Minibinder designs against a 23S rRNA methyltransferase

The starting design was a 69-residue helical minibinder that met its target through its first two helices and the loop between them. The target was the 23S rRNA (pseudouridine1915-N3)-methyltransferase of Candidatus Thermoplasmatota, possibly a single domain of it.

Target sequence: MVVVLSGRPRRHYLELILDLSSRTRGLVRVTWGGARKADFYLDPEGMEVESTFFDEVLRRALMGREDIVFAVGPPEGFGERPKNAISLGKLTMQHDLAALVLVEQLYRAYCRMKGIPYEK

Starting sequence: MSEEERRREKFEESVEIAAEIYVEAEKNGFELGDIILHTAFRRLSVALDVDKDEYAERFKEELRRRRRQ

Backbone model:
Amino acid sequence: MVVVLSGRPRRHYLELILDLSSRTRGLVRVTWGGARKADFYLDPEGMEVESTFFDEVLRRALMGREDIVFAVGPPEGFGERPKNAISLGKLTMQHDLAALVLVEQLYRAYCRMKGIPYEK
Amino acid sequence: MSEEERRREKFEESVEIAAEIYVEAEKNGFELGDIILHTAFRRLSVALDVDKDEYAERFKEELRRRRRQ
Repeated sequence: MVVVLSGRPRRHYLELILDLSSRTRGLVRVTWGGARKADFYLDPEGMEVESTFFDEVLRRALMGREDIVFAVGPPEGFGERPKNAISLGKLTMQHDLAALVLVEQLYRAYCRMKGIPYEK
Repeated sequence: MSEEERRREKFEESVEIAAEIYVEAEKNGFELGDIILHTAFRRLSVALDVDKDEYAERFKEELRRRRRQ
């Protein structure tokens, strides 16, 4: 699966994002720029999701023949906004933080699926 | 500036940035796990030759400072 960012995150956010991504051994990949059709968009007004949503997304990514795509940031890099807008919370986050939170949630789901302890 | 002073400055910068990110997420209702601390330490420890326990303690101190704001 792929997390597509509209622009390159600030260095310290990017370092954390890429480290979390790499811990999934290629299941969760992160890119920025380029136009791609997204399956889900992060939007504070979208459908609020819980941890079970991420569990299902990762399960589908392991079984599917196509990459599941999340989009983070302003929509001009992604074409039309899809109807599958999701929310991590009602507060507006800057897109670097939103990307980090998304990838961290995906990593938590990866750990649950693989039986890896994830300490708080 | 000496090499030791430069290393210390980078160490403290890393602690401050990691704490800032953690608290910003907290303010938005997300508790980032210990993975953020561990990731920040691991990526900087190669360059800085830092003690893990010292980094964790400084991170906790910086979190307390930022939470009072």

The binder's first helix lay across target His12, Tyr13, Leu16, Met93 and Leu97. Its loop rested against Leu88, Met93, Val101 and Glu104, while its second helix reached the target's Glu15 to Arg23 stretch, Tyr107, and Tyr118 to Lys120.

All structures and binding outcomes here were computed, and none was tested by experiment. Each trial made one or more changes to the best design so far, called the template.

Trial 1. The N28F variant kept the predicted interaction strength of the template. Binder Asn28 had touched only target Met93, whereas the phenyl ring also reached Leu91, Thr92 and Leu97. Wider nonpolar contact alone apparently brought little, and the change was not kept.

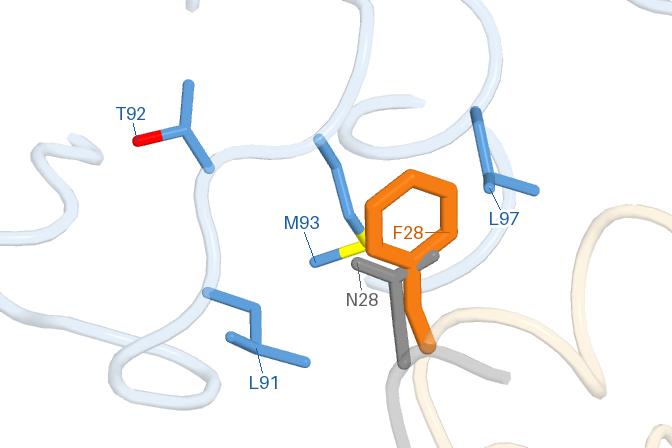
N28F beside target Leu91, Thr92, Met93 and Leu97, with the old side chain gray, the new one orange and the target's residues blue. Throughout, dashed lines are the polar contacts of just the one model drawn; some don't hold up in repeat predictions, and the text doesn't count them.

Trial 2. After I17G/E31D/T39I, the binder was predicted to hold the target more tightly than the template did. Binder Ile39 gave up threonine's hydrogen bond to target Asp19 but added Leu20 to its contacts, and binder Ile36 now met target Leu16. In the binder, Gly17 nearly lost touch with target His12, and Asp31 lost the salt bridge to target Lys120. Better cover of the two leucines may have outweighed these losses, though no change was tested alone. This variant became the template.

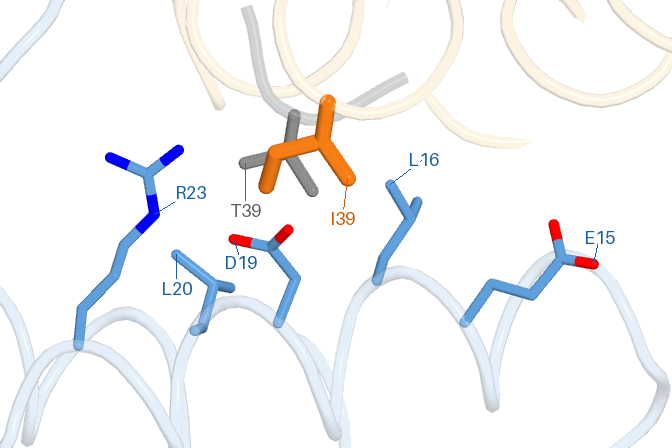
T39I among target Glu15, Leu16, Asp19, Leu20 and Arg23.

Trial 3. Relative to the template, I39K made the predicted interaction weaker. The lysine formed a salt bridge with target Glu15 but left Leu20, and binder Ile35, Ile36 and Arg43 each lost a contact. An exposed charge pair seemed a poor exchange for hydrophobic packing, so Ile39 stayed.

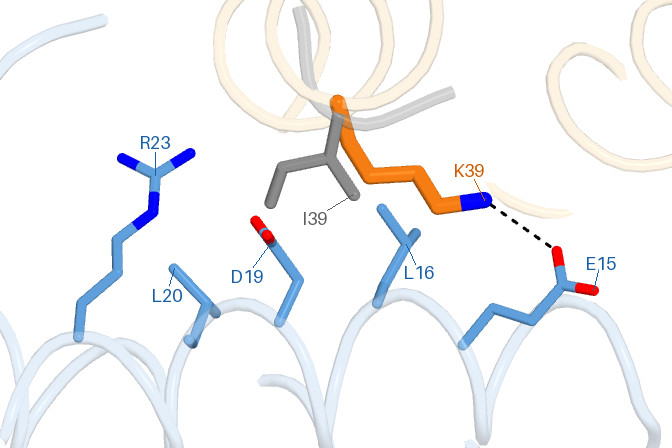
I39K near target Glu15, Leu16, Asp19 and Leu20.

Trial 4. The E13R/I21L/I36W variant lost much of its predicted strength, could not be placed reliably on the target, and was dropped. Binder Glu13 had paired with target Arg11, which an arginine would be expected to repel. Binder Ile21 and Ile36 had both touched target Leu16, where tryptophan may have been too bulky. The cause could not be isolated.

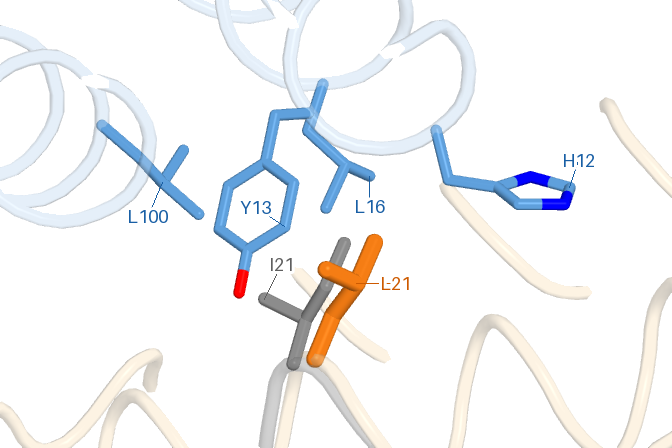
I21L, laid onto the template's pose, beside target His12, Tyr13 and Leu16.

Trial 5. With N28V/D34M/I35N, the modelled hold on the target was looser, and the template stood. Binder Asn35 hydrogen-bonded to target Tyr118 but gave up isoleucine's contacts with Leu20, Arg23 and Tyr107. Binder Met34 lost target Lys120, and binder Val28 traded target Leu97 for Leu91. Putting a small polar residue in a largely hydrophobic site was one plausible cost.

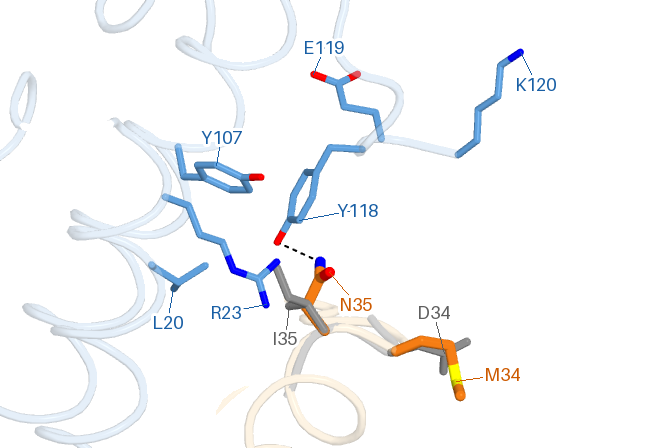
I35N and D34M with target Leu20, Arg23, Tyr107, Tyr118 and Lys120.

Trial 6. L32Q/D34Y/I39V made the predicted interaction far weaker, leaving no dependable binding arrangement, and was discarded. In the template, binder Leu32 had lain against target Leu100 and Glu104, Asp34 against target Lys120, and Ile39 against target Leu16, Asp19 and Leu20. Polar glutamine and shorter valine may both have thinned the hydrophobic contact.

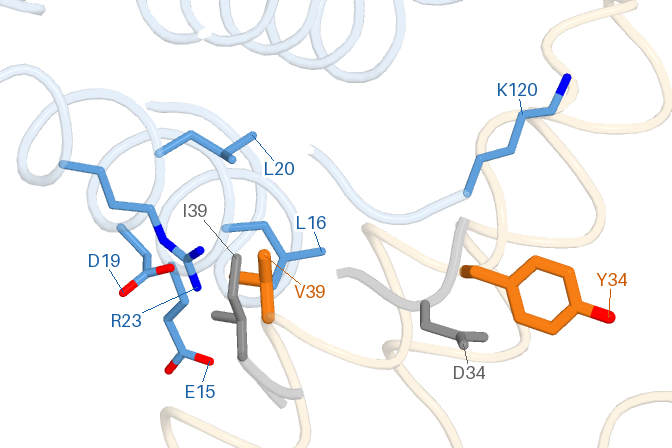
I39V and D34Y near target Leu16, Asp19, Leu20 and Lys120.

Trial 7. The E13H/I21Y/F30R variant fell far below the template in predicted strength, with no trustworthy placement, and was set aside. It removed the acid facing target Arg11 and enlarged the residue facing target His12, Tyr13 and Leu16. It also put a charge where binder Phe30 had sat among target Leu88, Met93 and Val101. Any of these could have been responsible.

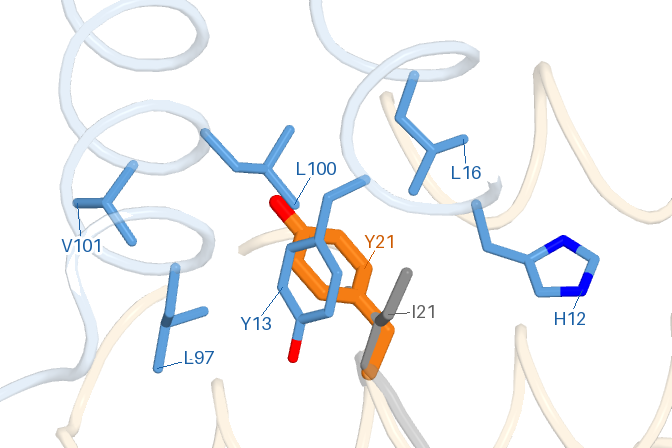
I21Y, laid onto the template's pose, near target His12, Tyr13, Leu16 and Leu100.

Trial 8. After I35H, the binder was expected to hold far more loosely than the template. Histidine kept target Leu20 and Tyr107 but lost Arg23 and Tyr118, and neighbouring binder Asp34 came away from target Lys120. This single change suggested that a flat, polar ring could not fill the site as branched isoleucine did. Ile35 was retained.

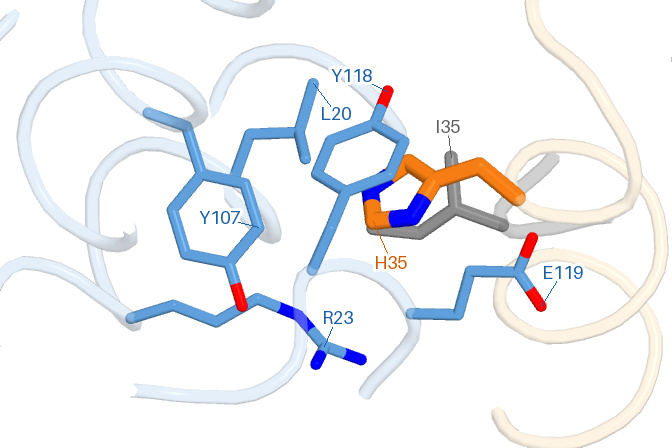
I35H among target Leu20, Arg23, Tyr107 and Tyr118.

Trial 9. Relative to the template, E24R/R42Y/R43I made the computed interaction far weaker and its geometry uncertain, so it was not kept. Binder Glu24 had hydrogen-bonded to target Tyr13, and binder Arg43 had formed a salt bridge with target Glu15. Removing binder Arg42 from beside the like-charged target Arg23 might have offered relief, but any benefit was hidden by the overall loss.

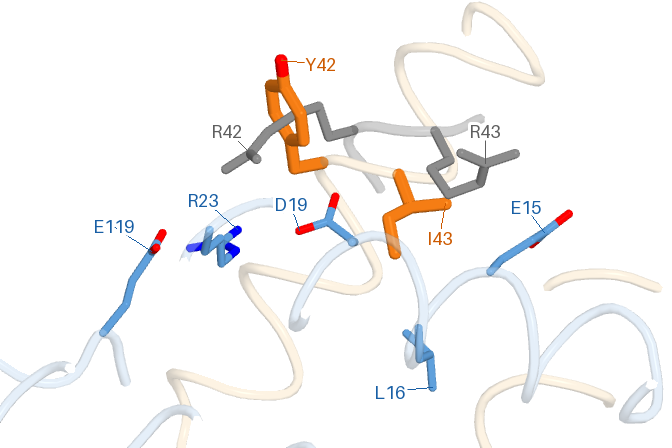
R42Y and R43I, laid onto the template's pose, near target Glu15, Asp19 and Arg23.

Trial 10. The N28R variant gained predicted strength over the template. Arginine kept asparagine's contacts with target Met93 and Leu97, added Leu91, and hydrogen-bonded to the backbone of Thr92. Phenylalanine had covered the same area without a gain in trial 1, so the backbone bond probably mattered. This variant became the template.

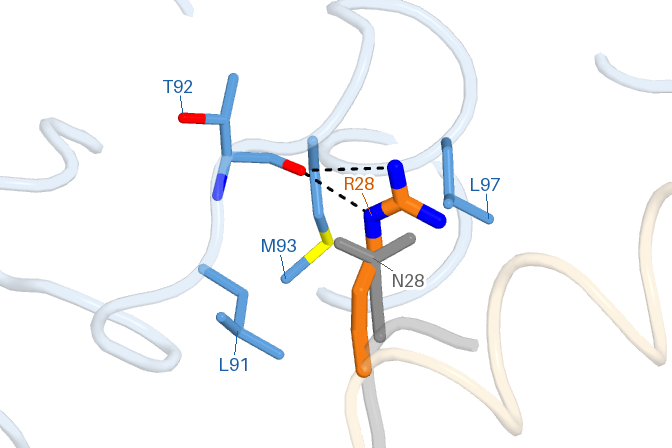
N28R against target Leu91, Thr92, Met93 and Leu97.

Trial 11. With R28H/A47K/R66L, the modelled hold was tighter, and the variant replaced the template. Binder His28 preserved all of arginine's contacts, including the bond to target Thr92, while binder positions 47 and 66 had no lasting target contact before or after. Elsewhere, binder His38 gained a hydrogen bond to target Arg23, and binder Leu32 settled against target Leu100. Binder Ile35 lost target Arg23 and Tyr107, and binder Asp31 lost its backbone bond to target Arg108. These mixed shifts did not clearly explain the gain.

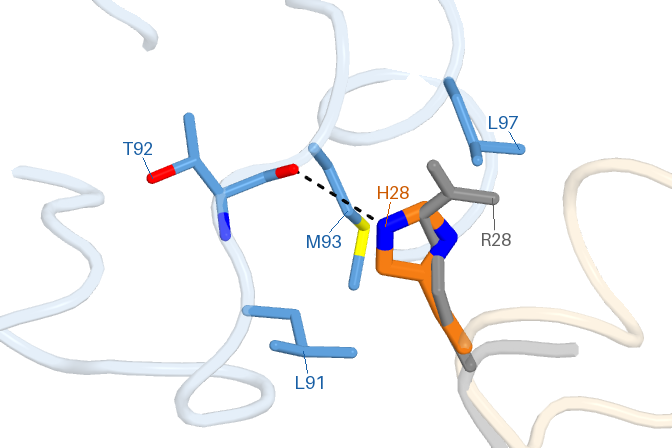
R28H against target Leu91, Thr92, Met93 and Leu97.

Trial 12. E9Q/S14T/I35L made the predicted interaction far weaker and was rejected. Binder position 9 stayed clear of the target, and position 14 still only grazed target His12. Binder Leu35 kept target Leu20 but lost Tyr118, and the bond from binder His38 to target Arg23 disappeared. Although not isolated, the leucine hinted that shape mattered here as well as hydrophobicity.

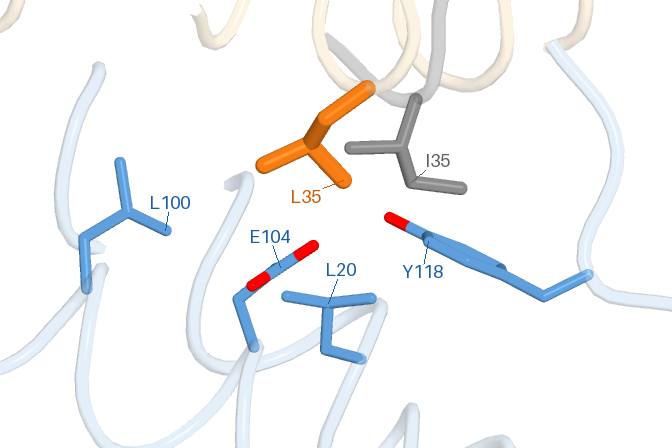
I35L with target Leu20, Leu100, Glu104 and Tyr118.

Trial 13. The E24A/L32A/R43Y variant lost a great deal of predicted strength, found no reliable position, and was dropped. By now binder Glu24 only brushed target Tyr13 and Leu97. Likelier costs were shortening binder Leu32, which had met target Leu100 and Glu104, and removing the positive charge beside target Glu15.

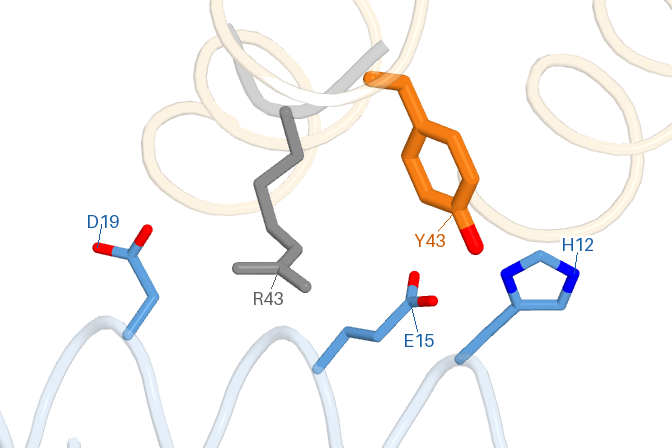
R43Y, laid onto the template's pose, near target His12, Glu15 and Asp19.

Trial 14. After H28S, the binder was predicted to hold more loosely than the template. Serine touched only target Met93, losing Leu91, Leu97 and the Thr92 backbone bond, apparently because it was too short. Binder Leu32 and His38 also lost contacts, and gains at binder Glu24 and Ile35 did not compensate. His28 stayed.

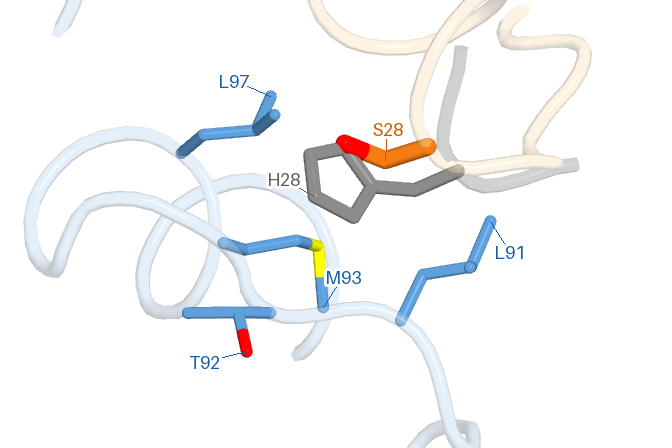
H28S beside target Leu91, Thr92, Met93 and Leu97.

Trial 15. Relative to the template, I21M/L32N/R43N made the computed interaction far weaker and was not kept. Binder Met21 retained isoleucine's partners, but Asn32 left target Leu100 and Glu104 to bond with Tyr118, and Asn43 only skimmed target Glu15. The binder shifted, losing its bonds to target Thr92 and Arg23 and the contact of Phe30 with target Leu88. Leu32 may have helped hold the loop in place.

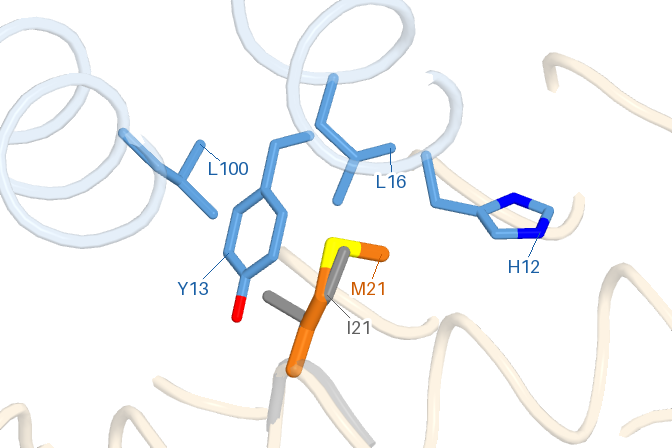
I21M beside target His12, Tyr13, Leu16 and Leu100.

Trial 16. The E13D/I21Y/H38Y variant lost much predicted strength, had no credible placement, and was discarded. It shortened the acid paired with target Arg11 and replaced the histidine bonded to target Arg23. As in trial 7, tyrosine may have crowded target His12, Tyr13 and Leu16, but it was never tried alone.

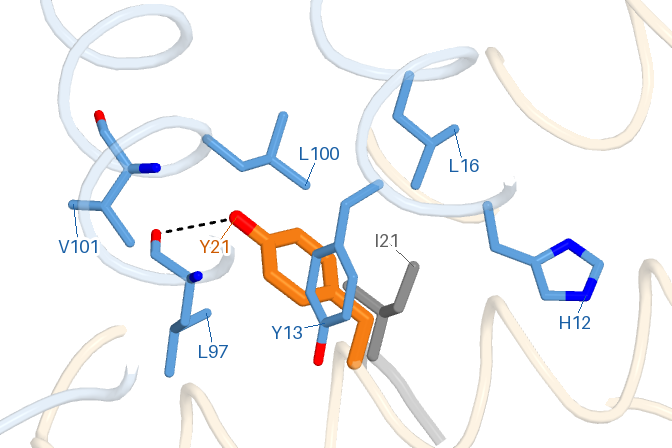
I21Y near target His12, Tyr13, Leu16 and Leu100.

Trial 17. With E24Q/F30L/I35N, the predicted hold was far looser, and the template stood. Binder Gln24 remained marginal, Leu30 no longer reached target Leu88, and Asn35 again bonded to target Tyr118 while abandoning Leu20. Binder His28 lost target Leu91, and binder His38 lost target Arg23. Reduced cover of two hydrophobic patches was a likely explanation.

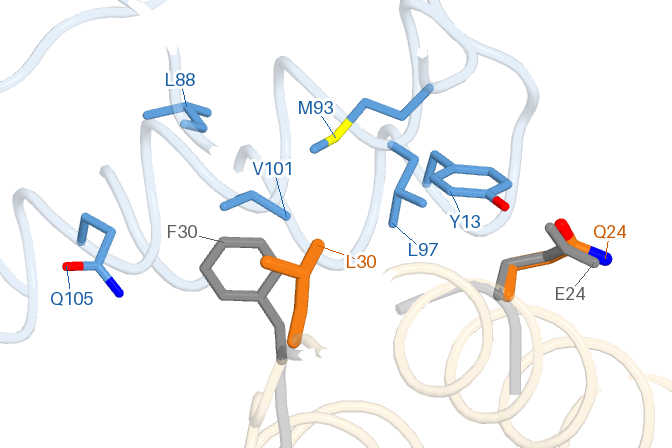
F30L and E24Q near target Tyr13, Leu88, Met93, Leu97 and Val101.

The best design was that of trial 11, carrying I17G/N28H/E31D/T39I/A47K/R66L. It was predicted to bind far better than the start, with a confidently modelled interface in which binder Asp31 also made a salt bridge and a backbone hydrogen bond with target Lys120.

Final sequence: MSEEERRREKFEESVEGAAEIYVEAEKHGFDLGDIILHIAFRRLSVKLDVDKDEYAERFKEELRRLRRQ

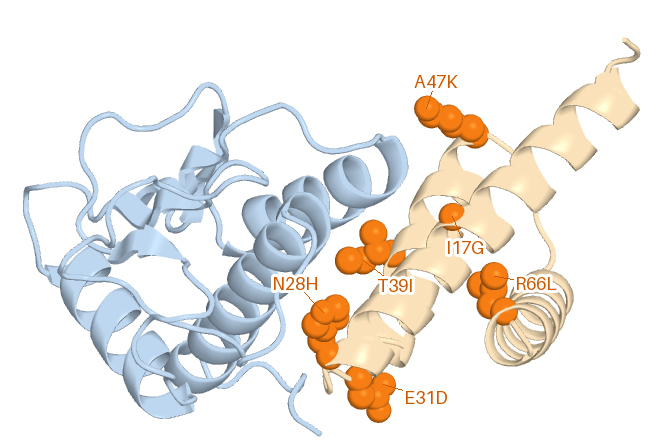
The final complex, with the target pale blue, the binder pale orange and the side chains that differ from the start as orange spheres.

Against this target, the predictions favored a hydrophobic centre with a few well-placed polar bonds. Single changes gave the clearest evidence at three binder positions. Position 35 favored isoleucine, spanning target Leu20 and Tyr118. Position 39 favored isoleucine over lysine, covering target Leu16 and Leu20. Position 28 favored histidine or arginine, which could lie against target Leu91, Met93 and Leu97 while bonding to the Thr92 backbone.

Less directly, the predictions favored keeping binder Ile21 and Ile36 against target Leu16, Phe30 against target Leu88, Met93 and Val101, and Leu32 against target Leu100. At the edges, binder Glu13, His38 and Arg43 suited target Arg11, Arg23 and Glu15, respectively. These positions were changed only in combinations, so their individual worth remained uncertain. The predictions argued against short side chains at 28 or 32, bulky aromatics at 21 or 36, any tested replacement of Ile35, and trading hydrophobic contact for a lone salt bridge or hydrogen bond.